# Nanobody contacts with a fungal TUDOR domain protein

The target is the hypervirulence associated protein TUDOR domain-containing protein from Onygenales.

Target sequence: MPRRRPQTPTPPDLPDPPSGSEKKENYVAGDKVYFVLQGGIEWRTGSISNKTSSTLMAVVIDDETEAEENIRTEYIRLRKP

Starting nanobody, numbered sequentially along the chain: QVQLVESGGGVVQPGRSLRLSCAASNLNISFSYMGWYRQAPGKQRELVASIKGRSGETNYADSVKGRFTISRDNSKNTMYLQMNSLKPEDTAVYYCAKEYRFYSGSTETYWGQGTQVTVSS

Folding the sequences together gives this model.
């Protein structure tokens, strides 16, 4: 397809992952991760709560809110111990 | 697919105890907002007890305070409800639940299938 006009949304470029992080083929509940919120510009820390689709994981954010968000797996990296 | 499987229900005499279990699959309960709800025939489903994500802070309905205790064993990924001094009014189907609190502020609840508790002489 030809290049679309600028008003069509595009995903933001992925920022450089944290040092020592790695992509995982299949994240599982309990995995400690780095992730980028949709529309975000930084890697944050969290933990995998559960898989929600083939491409989405529910991630519990490491902050006081205990909020969760569905995150595309391409925006997730495993945190090594 | 998240699964919540309740067990431990049954028929008991007033004053006796039961312990309900909620085994979770494909969900890590150690940082999840979880709860026990119950629904008696002809009544609306009501919160019985909840346990907060990482903090583990608990909350109880007034009708069960001092008698029921919610807990979890993170190594078994299982939540419990210890029900002491059971009364006929505790008769209900008991549901395990996971509450999602999204970053947007919206919420959703995922329910187990339920386990029957009947307290009768």
């Amino acid at each position: 397809m030809p290049r679309r006009r600028p008003q069509t949304p595009t995903p933001p470029d992925l920022p450089d992952p944290p040092s020592g992080s790695e992509k995982k083929e299949n994240y599982v509940a309990g995995d400690k991760v780095y992730f980028v919120l949709q529309g975000g510009i930084e890697w944050r820390t969290g933990s995998i709560s559960n898989k929600t689709s083939s491409t989405l994981m529910a991630v519990v954010i490491d902050d006081e809110t205990e909020a969760e968000e569905n995150i595309r797996t391409e925006y997730i990296r495993l945190r090594k111990p | 697919q998240v699964q919540l499987v309740e067990s431990g229900g049954g028929v008991v005499q007033p004053g006796r105890s039961l312990r309900l279990s909620c085994a979770a699959s494909n969900l890590n309960i150690s940082f999840s907002y979880m709860g026990w709800y119950r629904q008696a025939p002809g009544k609306q489903r009501e919160l019985v007890a909840s346990i907060k994500g990482r903090s583990g802070e608990t909350n109880y309905a007034d009708s069960v305070k001092g008698r029921f205790t919610i807990s979890r064993d993170n190594s078994k990924n299982t939540m419990y409800l210890q029900m002491n001094s059971l009364k006929p009014e505790d008769t209900a189907v008991y549901y395990c639940a996971k509450e999602y609190r999204f970053y947007s502020g919206s919420t959703e609840t995922y329910w187990g299938q339920g386990t029957q508790v009947t307290v009768s002489s």

All structures and outcomes here are computed predictions, untested by experiment.

## CDR3 and the target's Glu68

Round 1. Carrying Y100R, the binder is predicted to attach more firmly than the starting design. In CDR3, Tyr100 hydrogen-bonds to the target's Asn50 and rests against Asn50, Ala58 and Glu68. Arginine keeps the hydrogen bond and the packing against Glu68, and adds a salt bridge to that glutamate. Pairing opposite charges probably explains the gain, although the binder's Tyr103 also rearranges its contacts. This variant becomes the current lead.

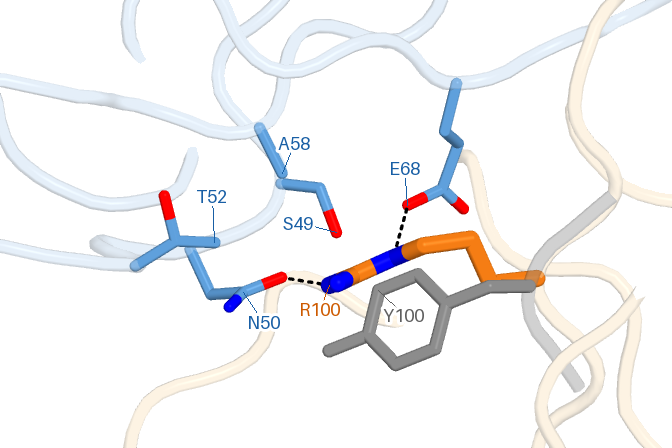
Y100R, with the old side chain in gray, the new one in orange, and target residues including Asn50, Ala58 and Glu68 in blue. Throughout, dashed lines are the polar contacts of just the one model drawn; the discussion ignores those that don't recur across predictions.

Round 2. R100N versus the current lead: weaker predicted binding. Asparagine is short and neutral, so it cannot replace the salt bridge to the target's Glu68. The variant has no reliably modelled position on the target, leaving that explanation an inference from chemistry. Arg100 stays.

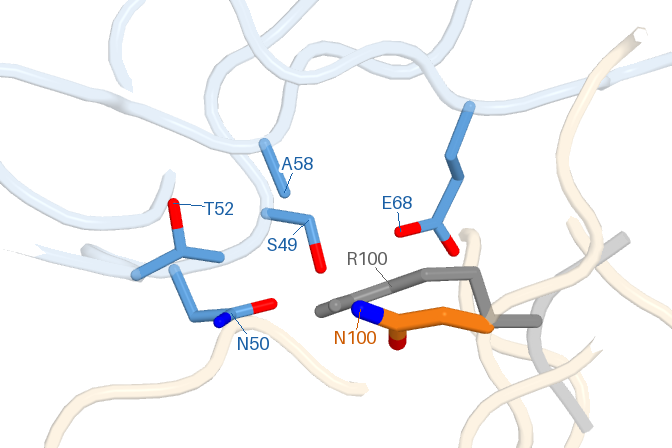
R100N beside the target's Asn50, Ala58 and Glu68.

## Positions across the CDR loops

Round 3. N26Y: essentially no change in predicted binding. Asn26 in CDR1 only grazes the target's Ser49 and Asn50, and tyrosine does much the same while also brushing Lys51. Hydrogen bonds shift elsewhere, but the ring itself seems to find little to hold. The current lead keeps Asn26.

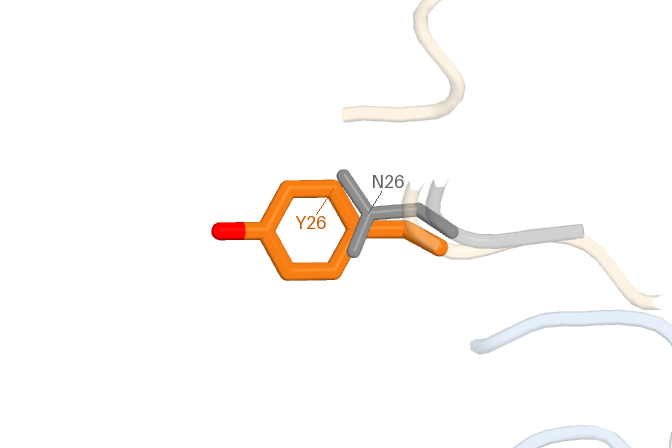
N26Y, with no target residue near enough to be drawn.

Round 4. With S32N, the binder is expected to be on par with the current lead. Ser32 in CDR1 has no lasting contact with the target, whereas asparagine hydrogen-bonds to the target's Ser49. A new hydrogen bond may only repay the cost of taking its partners away from water. The mutation is not kept.

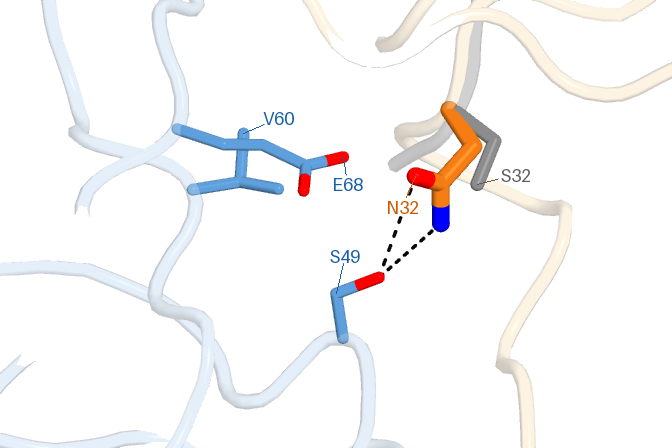
S32N with the target's Ser49, Val60 and Glu68.

Round 5. The F102L variant is modelled to engage the target less strongly than the current lead does. Phe102 in CDR3 makes only glancing contact with the target's Ala67, Glu68 and Glu69, yet with leucine no dependable complex emerges. Such light contacts do not explain the loss. Phe102 remains.

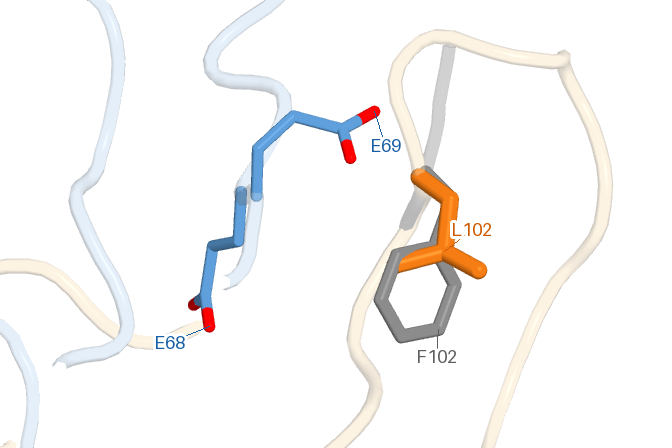
F102L near the target's Glu68 and Glu69.

Round 6. The R54V variant's computed affinity declines relative to the current lead. Arg54 in CDR2 forms a salt bridge with the target's Asp62, lies against Glu66 and hydrogen-bonds to it through the binder's backbone. Valine preserves the Glu66 contacts and adds packing against the target's Val60, but gives up the salt bridge. Nonpolar contact appears a poor trade for charge pairing here, and Arg54 is retained.

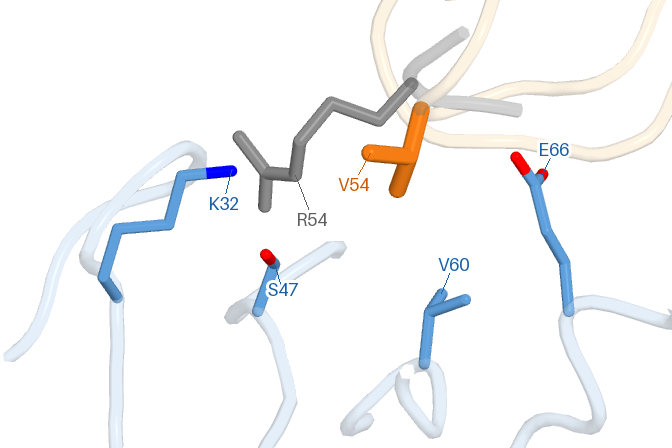
R54V, with the old binder overlaid on the new pose, near the target's Ser47, Val60 and Glu66.

## CDR1 and CDR2 around the target's Val60

Round 7. Carrying F31R, the binder is predicted to hold the target more firmly than the current lead does. Phe31 in CDR1 sits against the target's Ser47 and Val60, while arginine merely skims Val60. Elsewhere, the binder's Tyr110 gains a hydrogen bond to the target's Asn50, and the binder's Arg100 moves its own from Asn50 to Asn70. The direct contacts do not account for the gain, though attraction to nearby acidic residues may contribute. F31R joins the current lead.

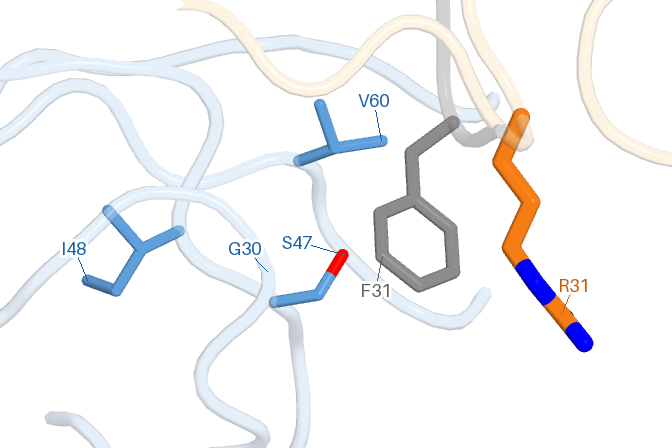
F31R among the target's Gly30, Ser47, Ile48 and Val60.

Round 8. G53K: a better binder than the current lead, by prediction. Gly53 in CDR2 scarcely reaches the target's Glu66. Lysine lies along Val60 and Glu66 and hydrogen-bonds to the backbone of Glu66, while the binder's Arg31 gains a hydrogen bond to the target's Ser47. A long hydrocarbon stem with a positive tip plausibly suits a surface where valine adjoins acidic residues. G53K is carried forward.

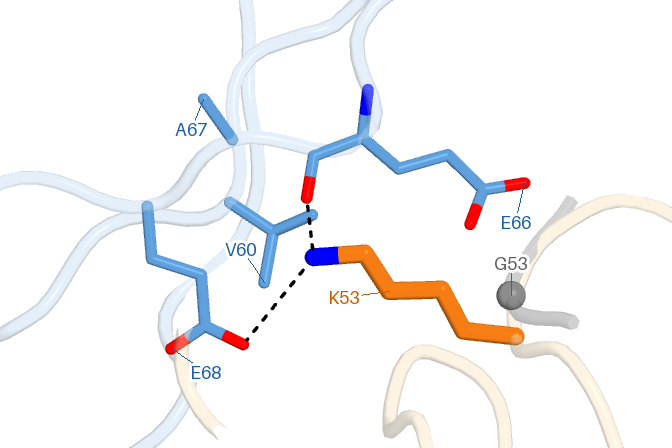
G53K beside the target's Val60, Glu66, Ala67 and Glu68.

Round 9. With R31L, the binder is expected to be far poorer than the current lead. In that lead, Arg31 now hydrogen-bonds to the target's Ser47, leans on Val60 and forms a salt bridge with Asp62. Leucine offers only packing against Ser47, and the binder's Asn28 loses contact with the target's Ala29 and Gly30. The position seems to need polar interactions that leucine cannot supply. Arg31 stays.

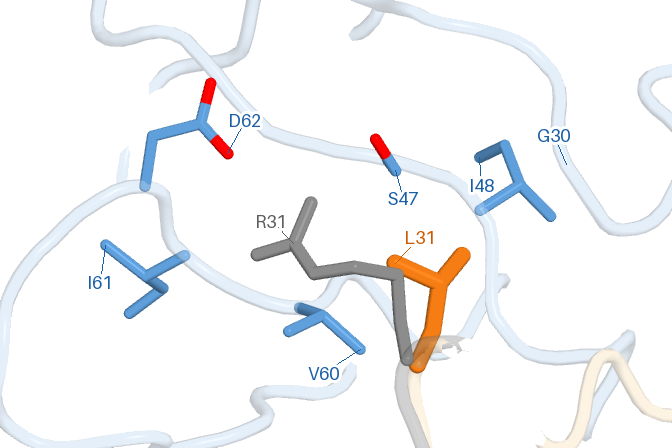
R31L with the target's Ser47, Val60 and Asp62.

## The loops facing the target's Ile61 to Glu69

Round 10. The Y103W variant is modelled to engage the target far less strongly than the current lead does. Tyr103 in CDR3 nestles among the target's Leu37, Ile61, Thr65, Ala67 and Glu69, and hydrogen-bonds to Arg44 and Asp63. Tryptophan loses those hydrogen bonds and the contacts with Leu37 and Thr65. The binder's Phe102 and Tyr110 also lose contacts, suggesting that the larger ring fits poorly and disturbs the loop. The mutation is dropped.

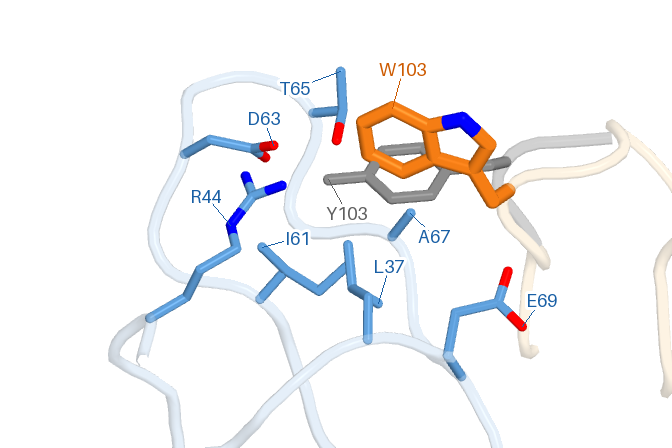
Y103W among the target's Leu37, Arg44, Ile61, Asp63 and Glu69.

Round 11. The S32G variant's computed affinity improves over the current lead. Ser32 still has no steady partner, but glycine hydrogen-bonds through its backbone to the target's Glu66. Its CDR1 neighbours gain too: Arg31 reaches the target's Glu66 and the backbone of Ile61, and the binder's Tyr33 hydrogen-bonds to the backbone of the target's Thr65. Removing the side chain probably lets the loop settle closer. S32G enters the current lead.

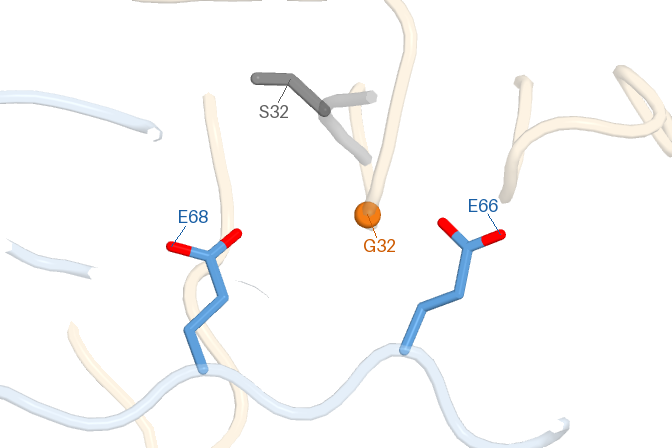
S32G near the target's Glu66 and Glu68.

Round 12. Carrying G32P, the binder is predicted to attach less firmly than the current lead. Proline touches the target's Glu66, but the backbone hydrogen bond disappears, and the binder's Arg31 and Lys53 stop packing against that glutamate. Proline has no amide hydrogen to donate and restricts the backbone, either of which could undo the fit that glycine allows. Gly32 is kept.

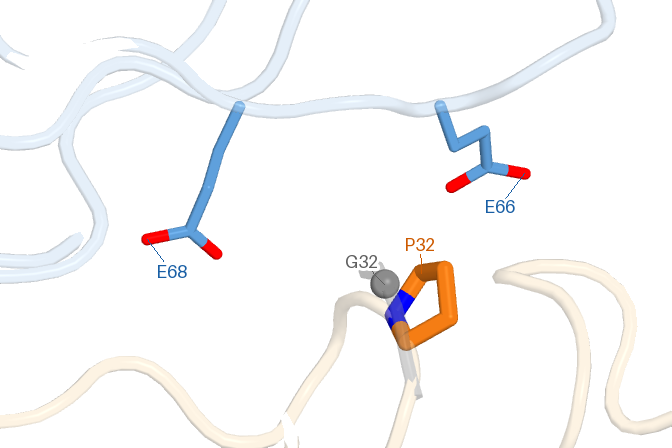
G32P beside the target's Glu66 and Glu68.

Round 13. K53Y: a far worse predicted binder than the current lead. Lys53 at this stage hydrogen-bonds to the backbone of the target's Glu64 and lies against Glu66. Tyrosine makes only a hydrogen bond from its own backbone to Glu66, and the binder's Arg31 loses its packing there. A rigid, neutral ring seems a poor substitute for a flexible cation beside this acidic loop. Lys53 remains.

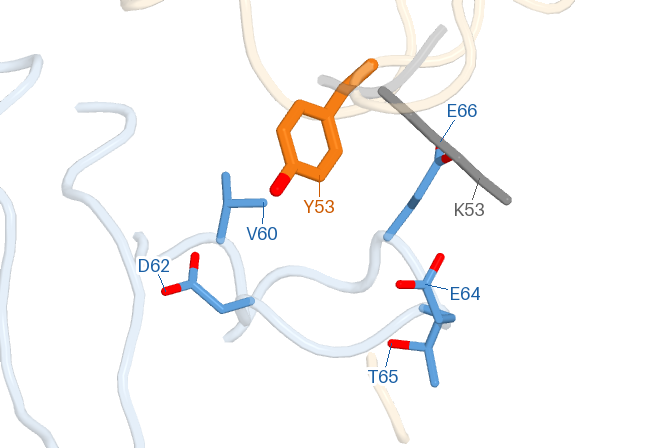
K53Y with the target's Asp62, Glu64, Thr65 and Glu66.

Round 14. With Y103Q, the binder is expected to be better than the current lead. Glutamine keeps tyrosine's packing against the target's Ile61 and Glu69 and its backbone hydrogen bond to Glu69. It gives up the Ala67 contact and the hydrogen bonds to Arg44 and Asp63, so the contacts alone do not explain the gain. Those bonds appear dispensable, which makes bulk the likelier problem with tryptophan in round 10. Y103Q is carried forward.

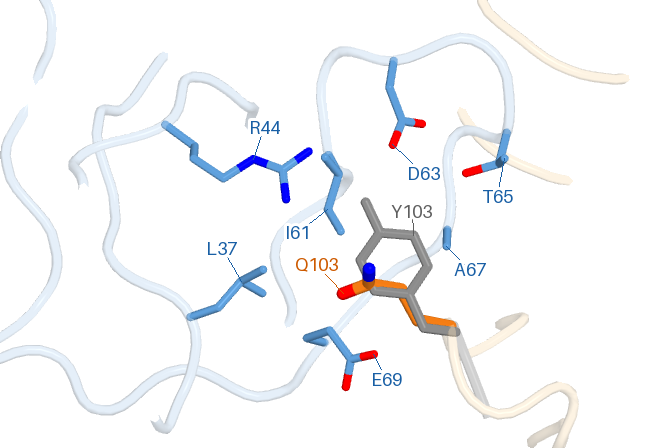
Y103Q among the target's Arg44, Ile61, Asp63, Ala67 and Glu69.

Round 15. The R31F variant, which restores the starting residue, is modelled to engage the target far less strongly than the current lead does. By now Arg31 forms salt bridges with the target's Asp62 and Glu66 and hydrogen-bonds to Ser47 and the backbone of Ile61. Phenylalanine simply rests against Ser47, Ser49 and Val60, and new polar contacts from the binder's Arg54 do not compensate. The loss is larger than the gain in round 7, suggesting that the intervening mutations make arginine more valuable. Arg31 stays.

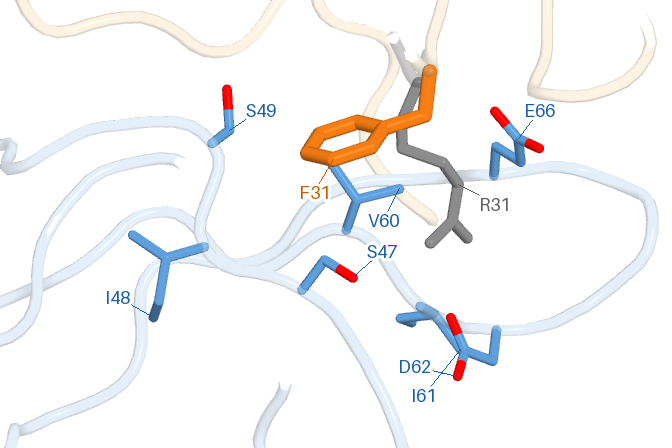
R31F beside the target's Ser47, Val60, Ile61, Asp62 and Glu66.

## CDR3 along the target's Glu68 and Glu69

Round 16. The F102R variant's computed affinity falls below that of the current lead. Both side chains lie against the target's Glu69, and arginine forms no salt bridge with it, so the contacts leave the decline unexplained. Since leucine also fares worse here, the aromatic ring may help shape CDR3. Phe102 is retained.

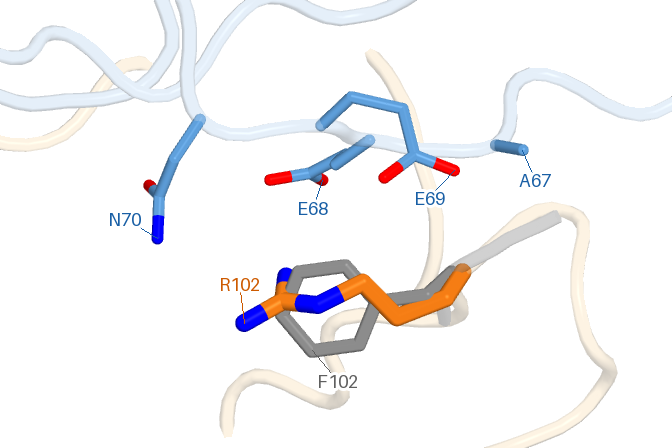
F102R with the target's Ala67, Glu68, Glu69 and Asn70.

Round 17. Carrying Q103W, the binder is predicted to attach less firmly than the current lead. Like glutamine, tryptophan touches the target's Ile61 and Glu69 and hydrogen-bonds through its backbone to Glu69. The unchanged contacts offer no reason, but the order of glutamine, then tyrosine, then tryptophan fits a preference for a slimmer side chain. Gln103 remains.

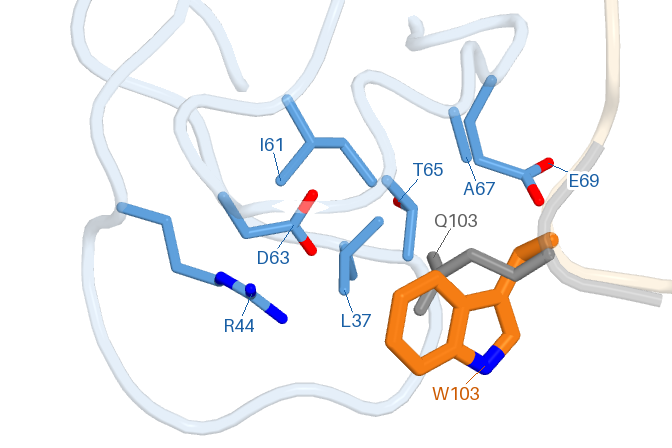
Q103W near the target's Ile61, Ala67 and Glu69.

Round 18. K98N: a far worse binder than the current lead, by prediction. Lys98 in CDR3 forms a salt bridge with the target's Glu68. With asparagine, the binder cannot be placed on the target with confidence, so its contacts are unknown. Loss of the charge pair is the likely cause, echoing R100N at the same glutamate. Lys98 is kept.

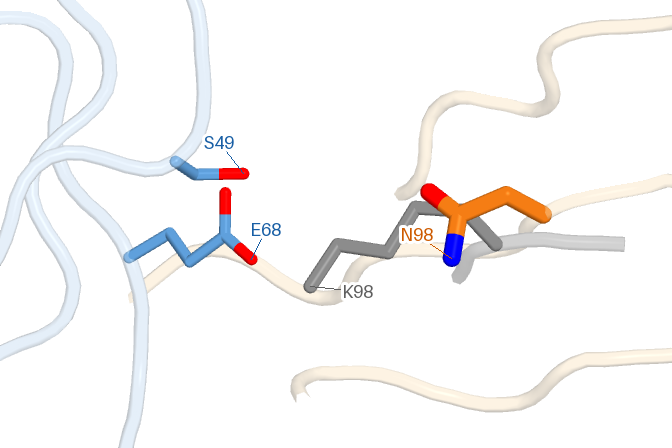
K98N beside the target's Ser49 and Glu68.

## The interface as a whole

The best design overall is F31R+S32G+G53K+Y100R+Y103Q. It is predicted to bind far better than the starting nanobody, and its interface is modelled with confidence.

Its sequence: QVQLVESGGGVVQPGRSLRLSCAASNLNISRGYMGWYRQAPGKQRELVASIKKRSGETNYADSVKGRFTISRDNSKNTMYLQMNSLKPEDTAVYYCAKERRFQSGSTETYWGQGTQVTVSS

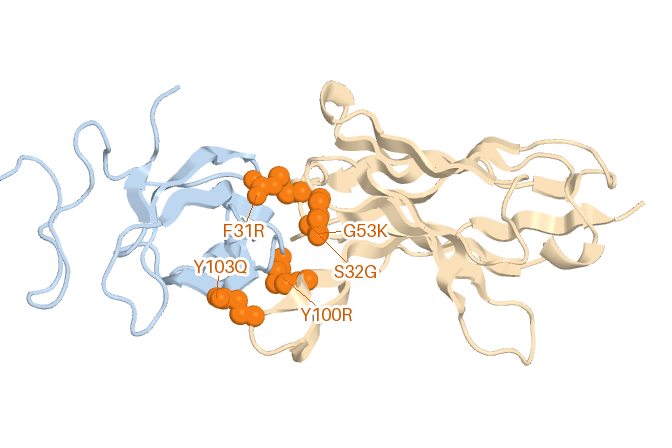
The whole final complex, with the target in pale blue, the binder in pale orange and the side chains that differ from the start as orange spheres.

The predictions favor long, positively charged side chains placed against the target's acidic residues. The binder's Lys98 and Arg100 pair with the target's Glu68, while the binder's Arg31, Lys53 and Arg54 engage the target loop from Asp62 to Glu66. Every neutral alternative tried at these positions ranks lower. Placement matters as well as charge, since binder position 102 favors phenylalanine over both arginine and leucine.

Around those charges, the predictions favor modest size: glycine at binder position 32, where the backbone meets the target's Glu66, and glutamine at 103, against the target's Ile61 and Glu69. Backbone hydrogen bonds from the binder's Asn28 and Arg101 to the target's Ser49 and Glu68, respectively, also support the modelled interface, though neither binder residue is varied. The choices to avoid in the binder are asparagine at 98 or 100, hydrophobic or aromatic replacements at 31, 53 or 54, proline at 32 and tryptophan at 103.